Target, the addiction module antitoxin RelB from Bacteria candidate phyla (possibly one domain of it): MKYAIRYSTLIDWKRFQRIPRADQKRIKHAIEEKLTVSPEIFGKPLRQSLFGCRSLRVGEYRVIFKISGRMVDILLFGHRSVVYDTAKKILG

Starting nanobody, numbered sequentially along the chain: QVQLQESGGGLVQPGSSLRLSCAASGFTFSKYSMHWVRQAPGKGPEWVSIIMGYTGTTNYATSVKGRFSISRDNPSKTLYLQMNSLRPEDSAVYYCARNSLKYINWGGLEGLDYRGQGTQVTVSS

This is the structural model for those sequences.
Amino acid sequence: MKYAIRYSTLIDWKRFQRIPRADQKRIKHAIEEKLTVSPEIFGKPLRQSLFGCRSLRVGEYRVIFKISGRMVDILLFGHRSVVYDTAKKILG
Amino acid sequence: QVQLQESGGGLVQPGSSLRLSCAASGFTFSKYSMHWVRQAPGKGPEWVSIIMGYTGTTNYATSVKGRFSISRDNPSKTLYLQMNSLRPEDSAVYYCARNSLKYINWGGLEGLDYRGQGTQVTVSS
């Protein structure tokens, strides 16, 4: 059972491009590998102001997303040290 | 500039095999999921197959599953479609198409941003 992937227009692609190139590839690979197949298994549900969102771990980085039917909406990327604070400000 | 050039079509008998090629240039080929789409005379376009950019996983329309095989060679920036056990209903112009980076659809025409000029495949006795 496959999910389509939609990257939100709110994503800061300039900030993504500053991630080391190898980590950029790992993030994109993990999205294609895991979130197209079982986003509800690989994405940890978030709580409080981020309720309804999920987080995929990719090394030191996190991918914040939502599931809507057969669609995965990618909302933002970030280093684990800042990503949840950023998500609360943008999505909360 | 994005360019996609298909080749390898021809006139063949039912049960034959063909291998289509698509030469890509003007973009980072390995980042993009790629598709084959076909269009028979007097019909709308029909999605055939996808191969993912980063994982290389594949999917097929039910009408071709088990007979067609999509593949890619990233160093040569080439997409392939191996077509086996060809039938008259496979006759069409075959296009390779690029999936945009912002939307990945596992089985359809949505999210495709470029296609080539196509190569004709005709299956006739």
């Amino acid at each position: 059972m496959k999910y389509a992937i939609r990257y939100s227009t709110l994503i800061d692609w300039k900030r993504f491009q500053r991630i080391p190139r190898a980590d950029q590839k790992r993030i994109k690979h993990a999205i294609e590998e895991k979130l197209t197949v079982s986003p509800e298994i690989f994405g940890k549900p978030l709580r409080q102001s981020l309720f309804g969102c999920r987080s995929l771990r990719v090394g030191e980085y996190r991918v914040i997303f939502k599931i809507s039917g057969r669609m995965v909406d990618i909302l933002l990327f970030g280093h684990r040290s800042v990503v949840y604070d950023t998500a609360k400000k943008i999505l909360g | 500039q994005v360019q996609l050039q298909e080749s390898g079509g021809g006139l063949v008998q039912p049960g034959s095999s063909l291998r289509l090629s698509c030469a890509a240039s003007g973009f980072t080929f390995s980042k993009y999921s790629m598709h084959w789409v076909r269009q028979a005379p007097g019909k709308g376009p029909e999605w055939v197959s996808i191969i993912m950019g980063y994982t290389g996983t594949t999917n097929y329309a039910t009408s071709v599953k088990g007979r067609f095989s999509i593949s890619r060679d990233n160093p040569s920036k080439t997409l392939y479609l191996q077509m086996n056990s060809l039938r008259p209903e496979d006759s069409a112009v075959y296009y390779c198409a690029r999936n945009s980076l912002k939307y990945i659809n596992w089985g359809g025409l949505e999210g495709l941003d470029y296609r080539g000029q196509g190569t004709q495949v005709t299956v006739s006795s």

Nothing here is measured in a lab: the structures are predicted, and each effect is judged by a computed score for the interface.

## Design 1: K102Y

The edit K102Y replaces a lysine in the binder's CDR3 whose backbone hydrogen-bonds to the backbone of target Y7. The result is a predicted loss against the starting design, which remains the incumbent. The variant cannot be placed reliably on the target. Tyrosine offers the same backbone groups as lysine, so that bond alone does not explain the loss.

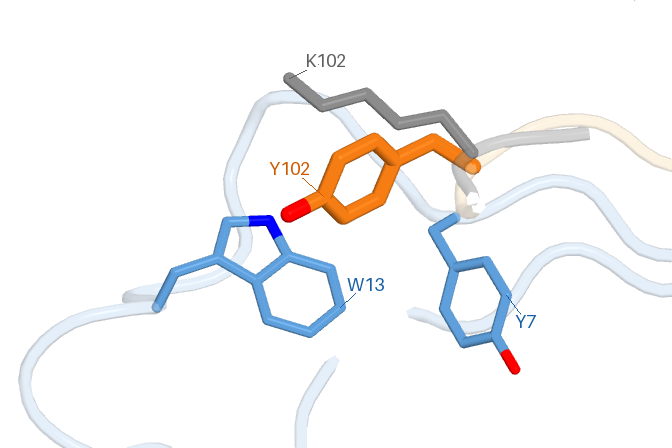
K102Y overlaid on the incumbent's pose, with the old side chain in gray, the new one in orange, and target Y7 and W13 in blue. Each close-up shows one of several predicted models, with close polar atoms joined by dashes; only those that persist from model to model count as bonds in the text.

## Design 2: Y103G

Y103G removes the neighboring CDR3 side chain, which rests against R6 and M71 on the target's strands. The modelled interface deteriorates sharply, and no dependable binding mode emerges. Glycine probably gives up the ring's packing, and it may also loosen a stretch that pairs with the target's backbone.

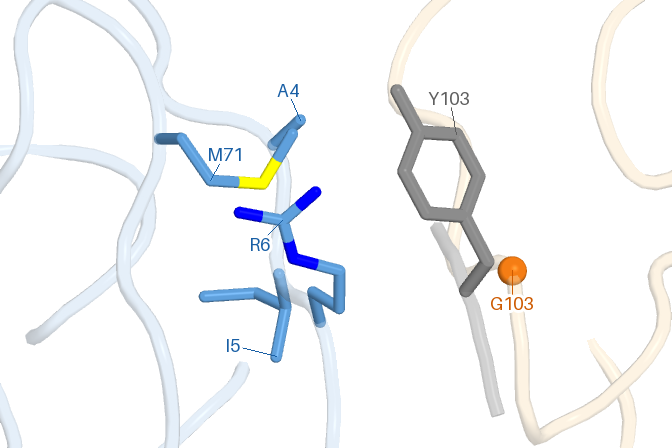
Y103G superimposed on the incumbent's pose, beside target A4, I5, R6 and M71.

## Design 3: Y54I

In CDR2, Y54I changes a tyrosine that lies against the target's helical residues K25, K28, H29 and E32 and has a backbone hydrogen bond with E32. This design underperforms in silico. Its contacts are uncertain, but a shorter, branched side chain plausibly covers less of the helix than a flat ring does.

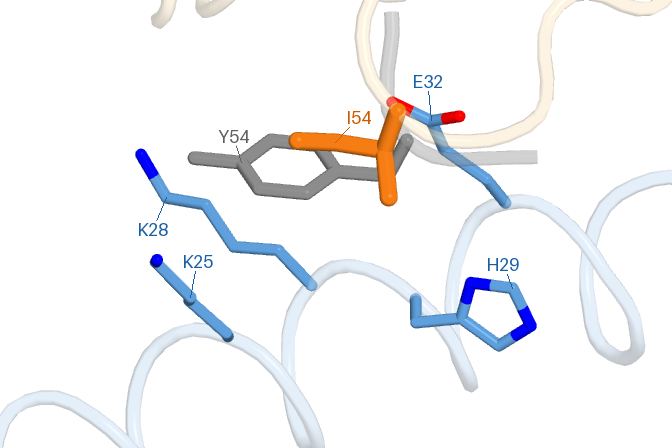
Y54I with target K25, K28, H29 and E32.

## Design 4: T55Y

T55Y puts a ring in place of a CDR2 threonine that sits against target H29, E32 and E33, with hydrogen bonding to E32. The edit is expected to hurt badly. The prediction settles on no clear arrangement, perhaps because tyrosine is too large for a position so close to the helix.

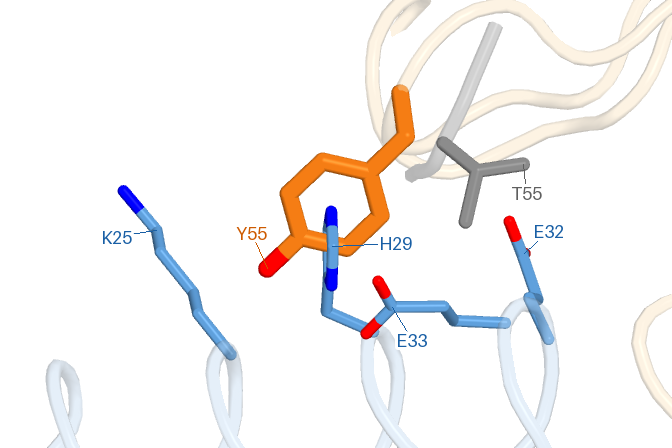
T55Y laid onto the incumbent's pose, near target K25, H29, E32 and E33.

## Design 5: Y103N

Y103N exchanges the CDR3 ring that contacts target R6 and M71 for a small amide. A large predicted loss follows, with the binder's placement left in doubt. Asparagine can form hydrogen bonds, but it likely lacks the broad surface needed to lie against arginine and methionine side chains.

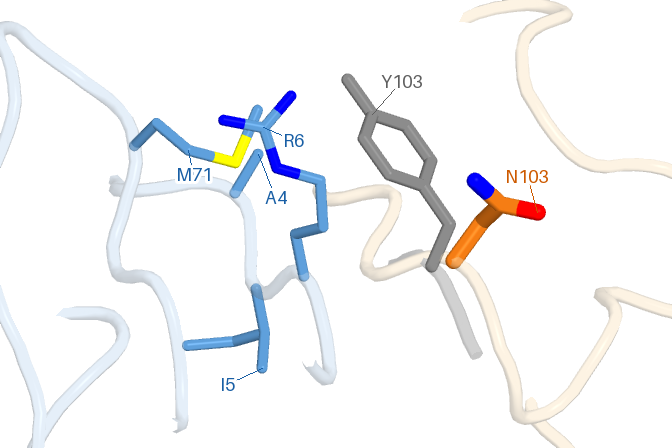
Y103N in the incumbent's pose, with target A4, I5, R6 and M71.

## Design 6: Y103R

With Y103R, the tyrosine beside target R6 and M71 becomes long and positively charged. The design is far inferior by the score and yields no trustworthy complex. Length seems to be no substitute for the aromatic ring, and repulsion from target R6 may add to the cost.

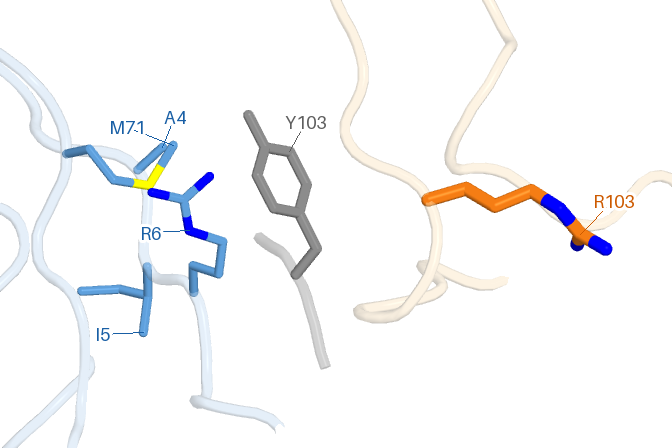
Y103R overlaid on the incumbent's pose, next to target A4, I5, R6 and M71.

## Design 7: S33R

S33R lengthens a CDR1 serine that only grazes target E32. The modelled interface deteriorates greatly, and the new contacts cannot be assigned. Although arginine could in principle pair with the glutamate, there may be too little room here for so large a side chain.

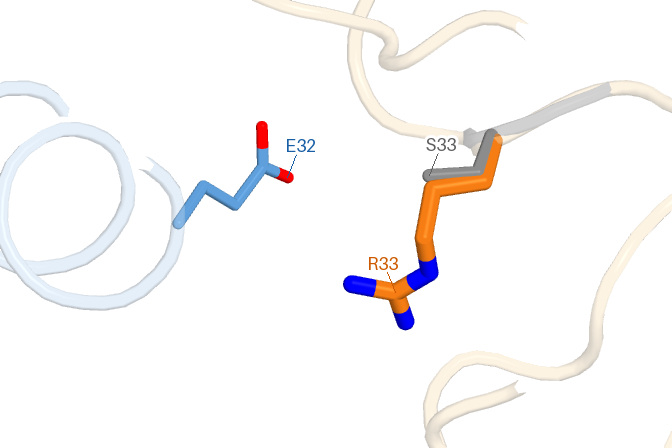
S33R placed in the incumbent's pose, with target E32.

## Design 8: Y54F

Y54F takes only the hydroxyl off the CDR2 tyrosine that spans target K25, K28, H29 and E32. The edit is expected to hurt, and the variant has no well-defined position on the target. Since isoleucine also loses here, the polar tip may matter on this charged surface, although the incumbent's contacts reveal no specific role for it.

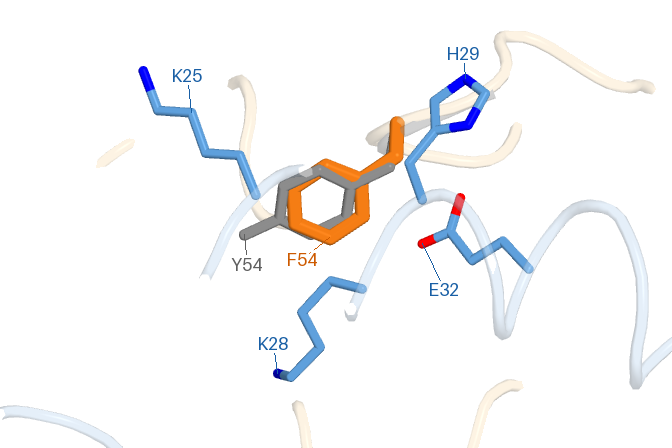
Y54F superimposed on the incumbent's pose, against target K25, K28, H29 and E32.

## Design 9: Y103E

Y103E introduces a negative charge where the binder's tyrosine meets target R6 and M71. It underperforms by a wide margin in silico. No reliable complex is predicted, despite the possibility of a salt bridge to R6. With glycine, asparagine, arginine and glutamate all losing heavily, the missing tyrosine ring is the likeliest common cause.

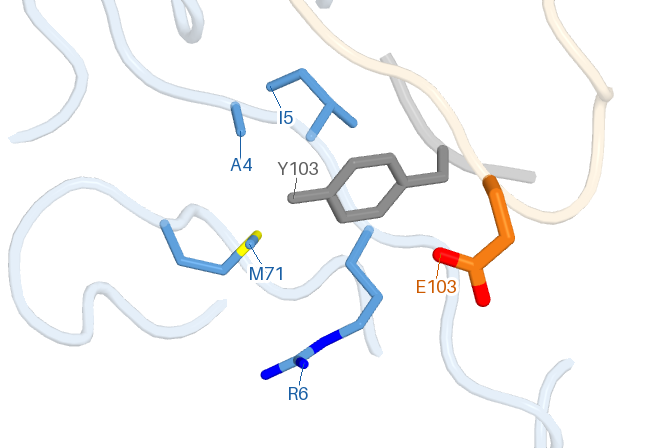
Y103E laid onto the incumbent's pose, beside target A4, I5, R6 and M71.

## Design 10: G53H

G53H adds a side chain to a CDR2 glycine in marginal contact with target E32. The design is inferior by the score, and its docking is uncertain. Histidine may crowd the helix or alter the turn that presents binder Y54 and T55.

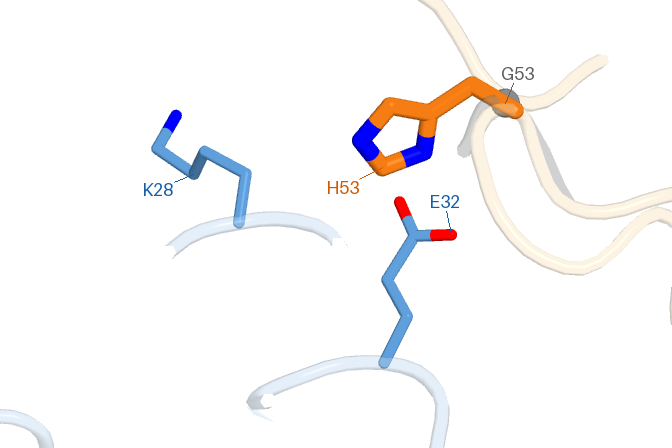
G53H in the incumbent's pose, near target K28 and E32.

## Design 11: G53N

G53N puts asparagine at the same glycine, at the edge of target E32. The outcome is a predicted loss, with no firm set of contacts to inspect. Asparagine often tolerates the backbone angles that glycine adopts, so the result suggests that space may be limiting.

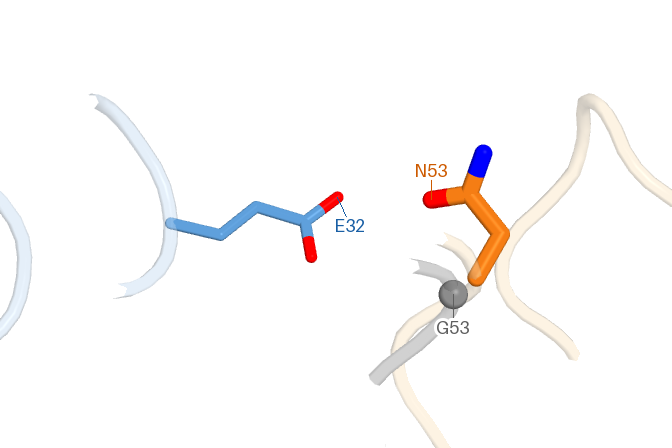
G53N beside target E32.

## Design 12: K102R

K102R keeps the positive charge on the CDR3 residue that pairs backbone to backbone with target Y7. The modelled interface deteriorates, leaving the binder's orientation unresolved. Charge alone seems insufficient. Arginine and tyrosine both end in broad, flat groups that might fit less well than lysine, but the contacts do not settle this.

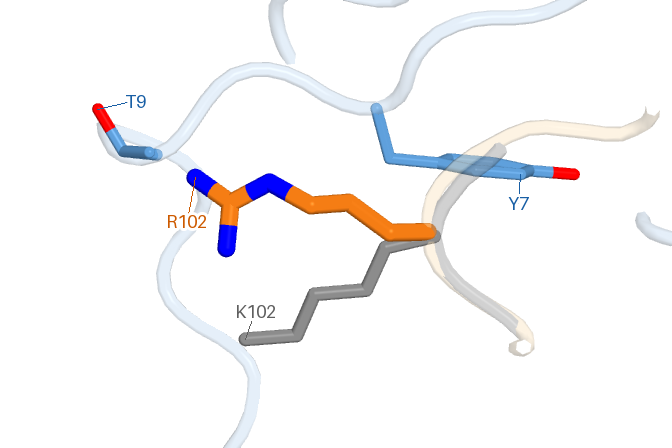
K102R overlaid on the incumbent's pose, with target Y7 and T9.

## Design 13: I104L

I104L moves the branch point of a CDR3 residue whose main chain hydrogen-bonds to that of target I5. The design is about level by the score, so the incumbent keeps I104. Leucine preserves the bond and adds packing against I5. The backbone pairing is probably what counts here, and either hydrophobic side chain supports it.

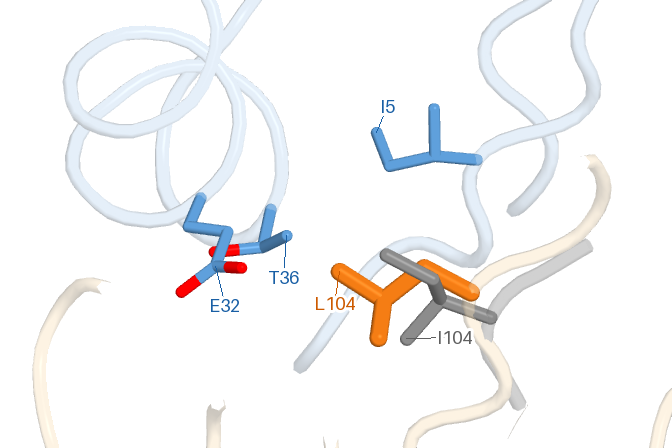
I104L with target I5, E32 and T36.

## Design 14: K31D

K31D reverses the charge of a CDR1 lysine that has no consistent contact with the target. It brings a predicted gain, and this design becomes the incumbent. Binder D31 forms a salt bridge with target R21. The likely benefit is an attraction where lysine offered none and may have been repelled.

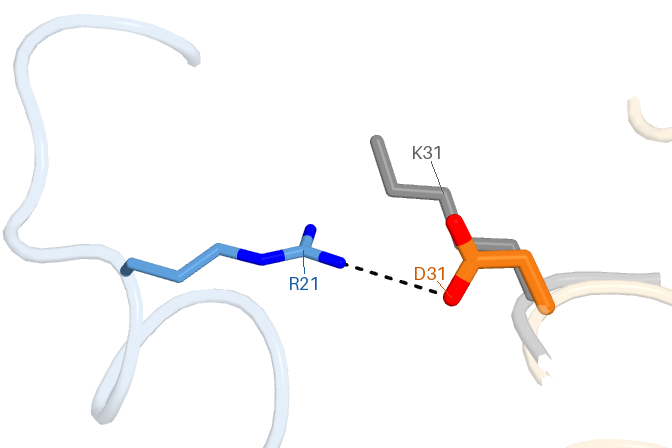
K31D and target R21.

## Design 15: T55S

On the incumbent carrying D31, T55S trims a methyl group from the threonine that contacts target H29, E32 and E33 and has two hydrogen bonds with E32, one involving the backbone. The design outperforms in silico and takes over as the incumbent. Serine retains all three neighbors and the backbone bond, while the other bond drops out. Those contacts do not explain the gain, though an easier fit in a tight space would agree with the large loss for tyrosine.

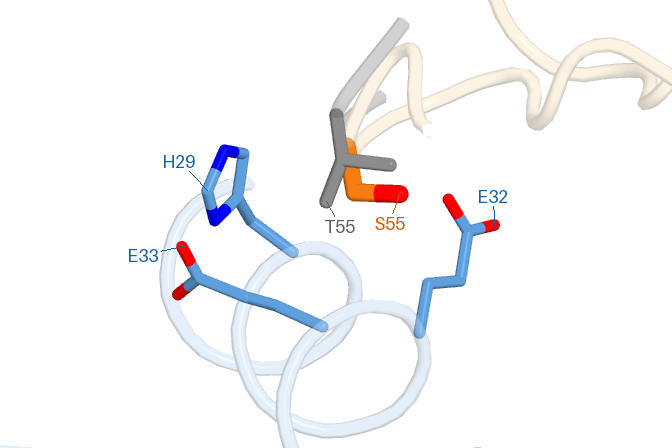
T55S against target H29, E32 and E33.

## Design 16: G53K

With D31 and S55 in place, G53K gives a long, positive side chain to the glycine that brushes target E32. The predicted loss is large, and the incumbent stands. The variant finds no convincing placement, so nothing supports a salt bridge to E32. Together with histidine and asparagine, this points to a need for glycine's small size or flexibility.

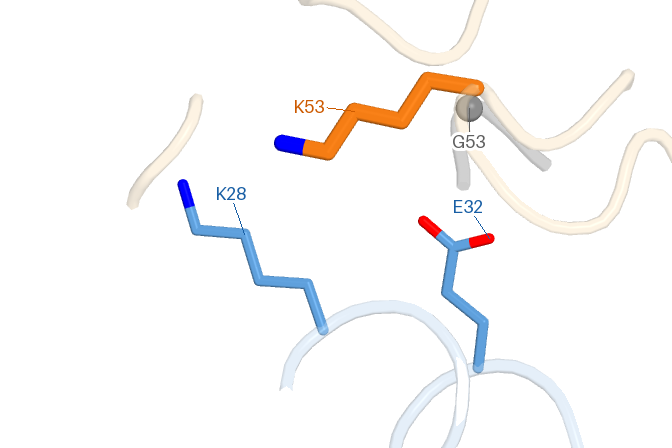
G53K laid onto the incumbent's pose, near target K28 and E32.

## Design 17: W106P

W106P replaces a CDR3 tryptophan that leans on target K2, Y3 and T36 in the incumbent. The modelled interface improves greatly, and the edit is kept. Proline nestles against target M1, Y3 and A4, giving up K2 and T36, while binder M52 gains a contact with target M1. The compact ring probably lets the target's N-terminus settle closer, and it may also stiffen CDR3 beside the paired backbone segment.

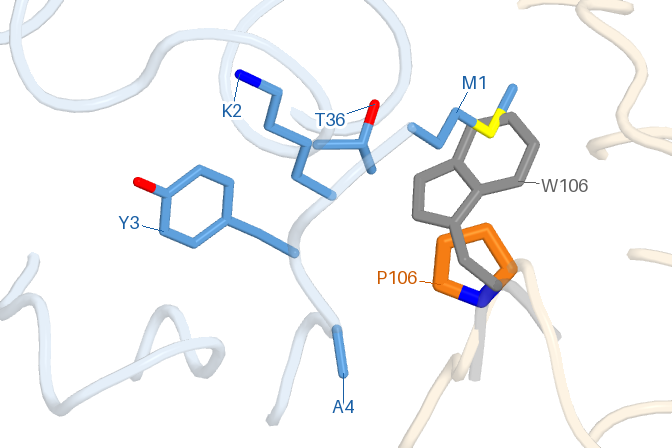
W106P with target M1, K2, Y3, A4 and T36.

## The resulting design

The best design overall is design 17, which carries K31D, T55S and W106P and is far superior to the start by the score.

Its sequence: QVQLQESGGGLVQPGSSLRLSCAASGFTFSDYSMHWVRQAPGKGPEWVSIIMGYSGTTNYATSVKGRFSISRDNPSKTLYLQMNSLRPEDSAVYYCARNSLKYINPGGLEGLDYRGQGTQVTVSS

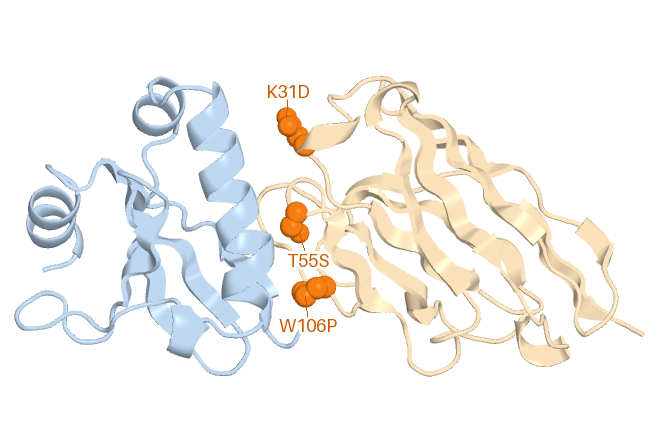
The whole final complex, with the target in pale blue, the binder in pale orange and the side chains that differ from the start as orange spheres.

## What the predictions favor

In the confidently predicted final complex, CDR3 and CDR2 carry the interface. In CDR3, binder K102 and I104 pair through their backbones with target Y7 and I5, while Y103 covers target A4, R6 and M71. The predictions favor lysine at 102, tyrosine at 103, and either isoleucine or leucine at 104. At 106 they strongly prefer compact proline to tryptophan, against target M1, Y3 and A4.

In CDR2, they favor glycine at 53, tyrosine with its hydroxyl at 54 across target K25, K28, H29 and E32, and a small serine at 55 against target H29, E32 and E33. Binder M52 touches target M1 and E32, and binder T57 touches M1, but neither position is varied here. In CDR1, aspartate is preferred to lysine at 31, plausibly because of target R21, although that salt bridge is not among the final complex's main contacts.

The edits expected to hurt most strip the ring from binder position 103 or put large side chains at 33, 53 or 55. An opposite charge nearby is not enough to justify an edit: S33R and G53K near target E32, and Y103E near target R6, all bring large predicted losses.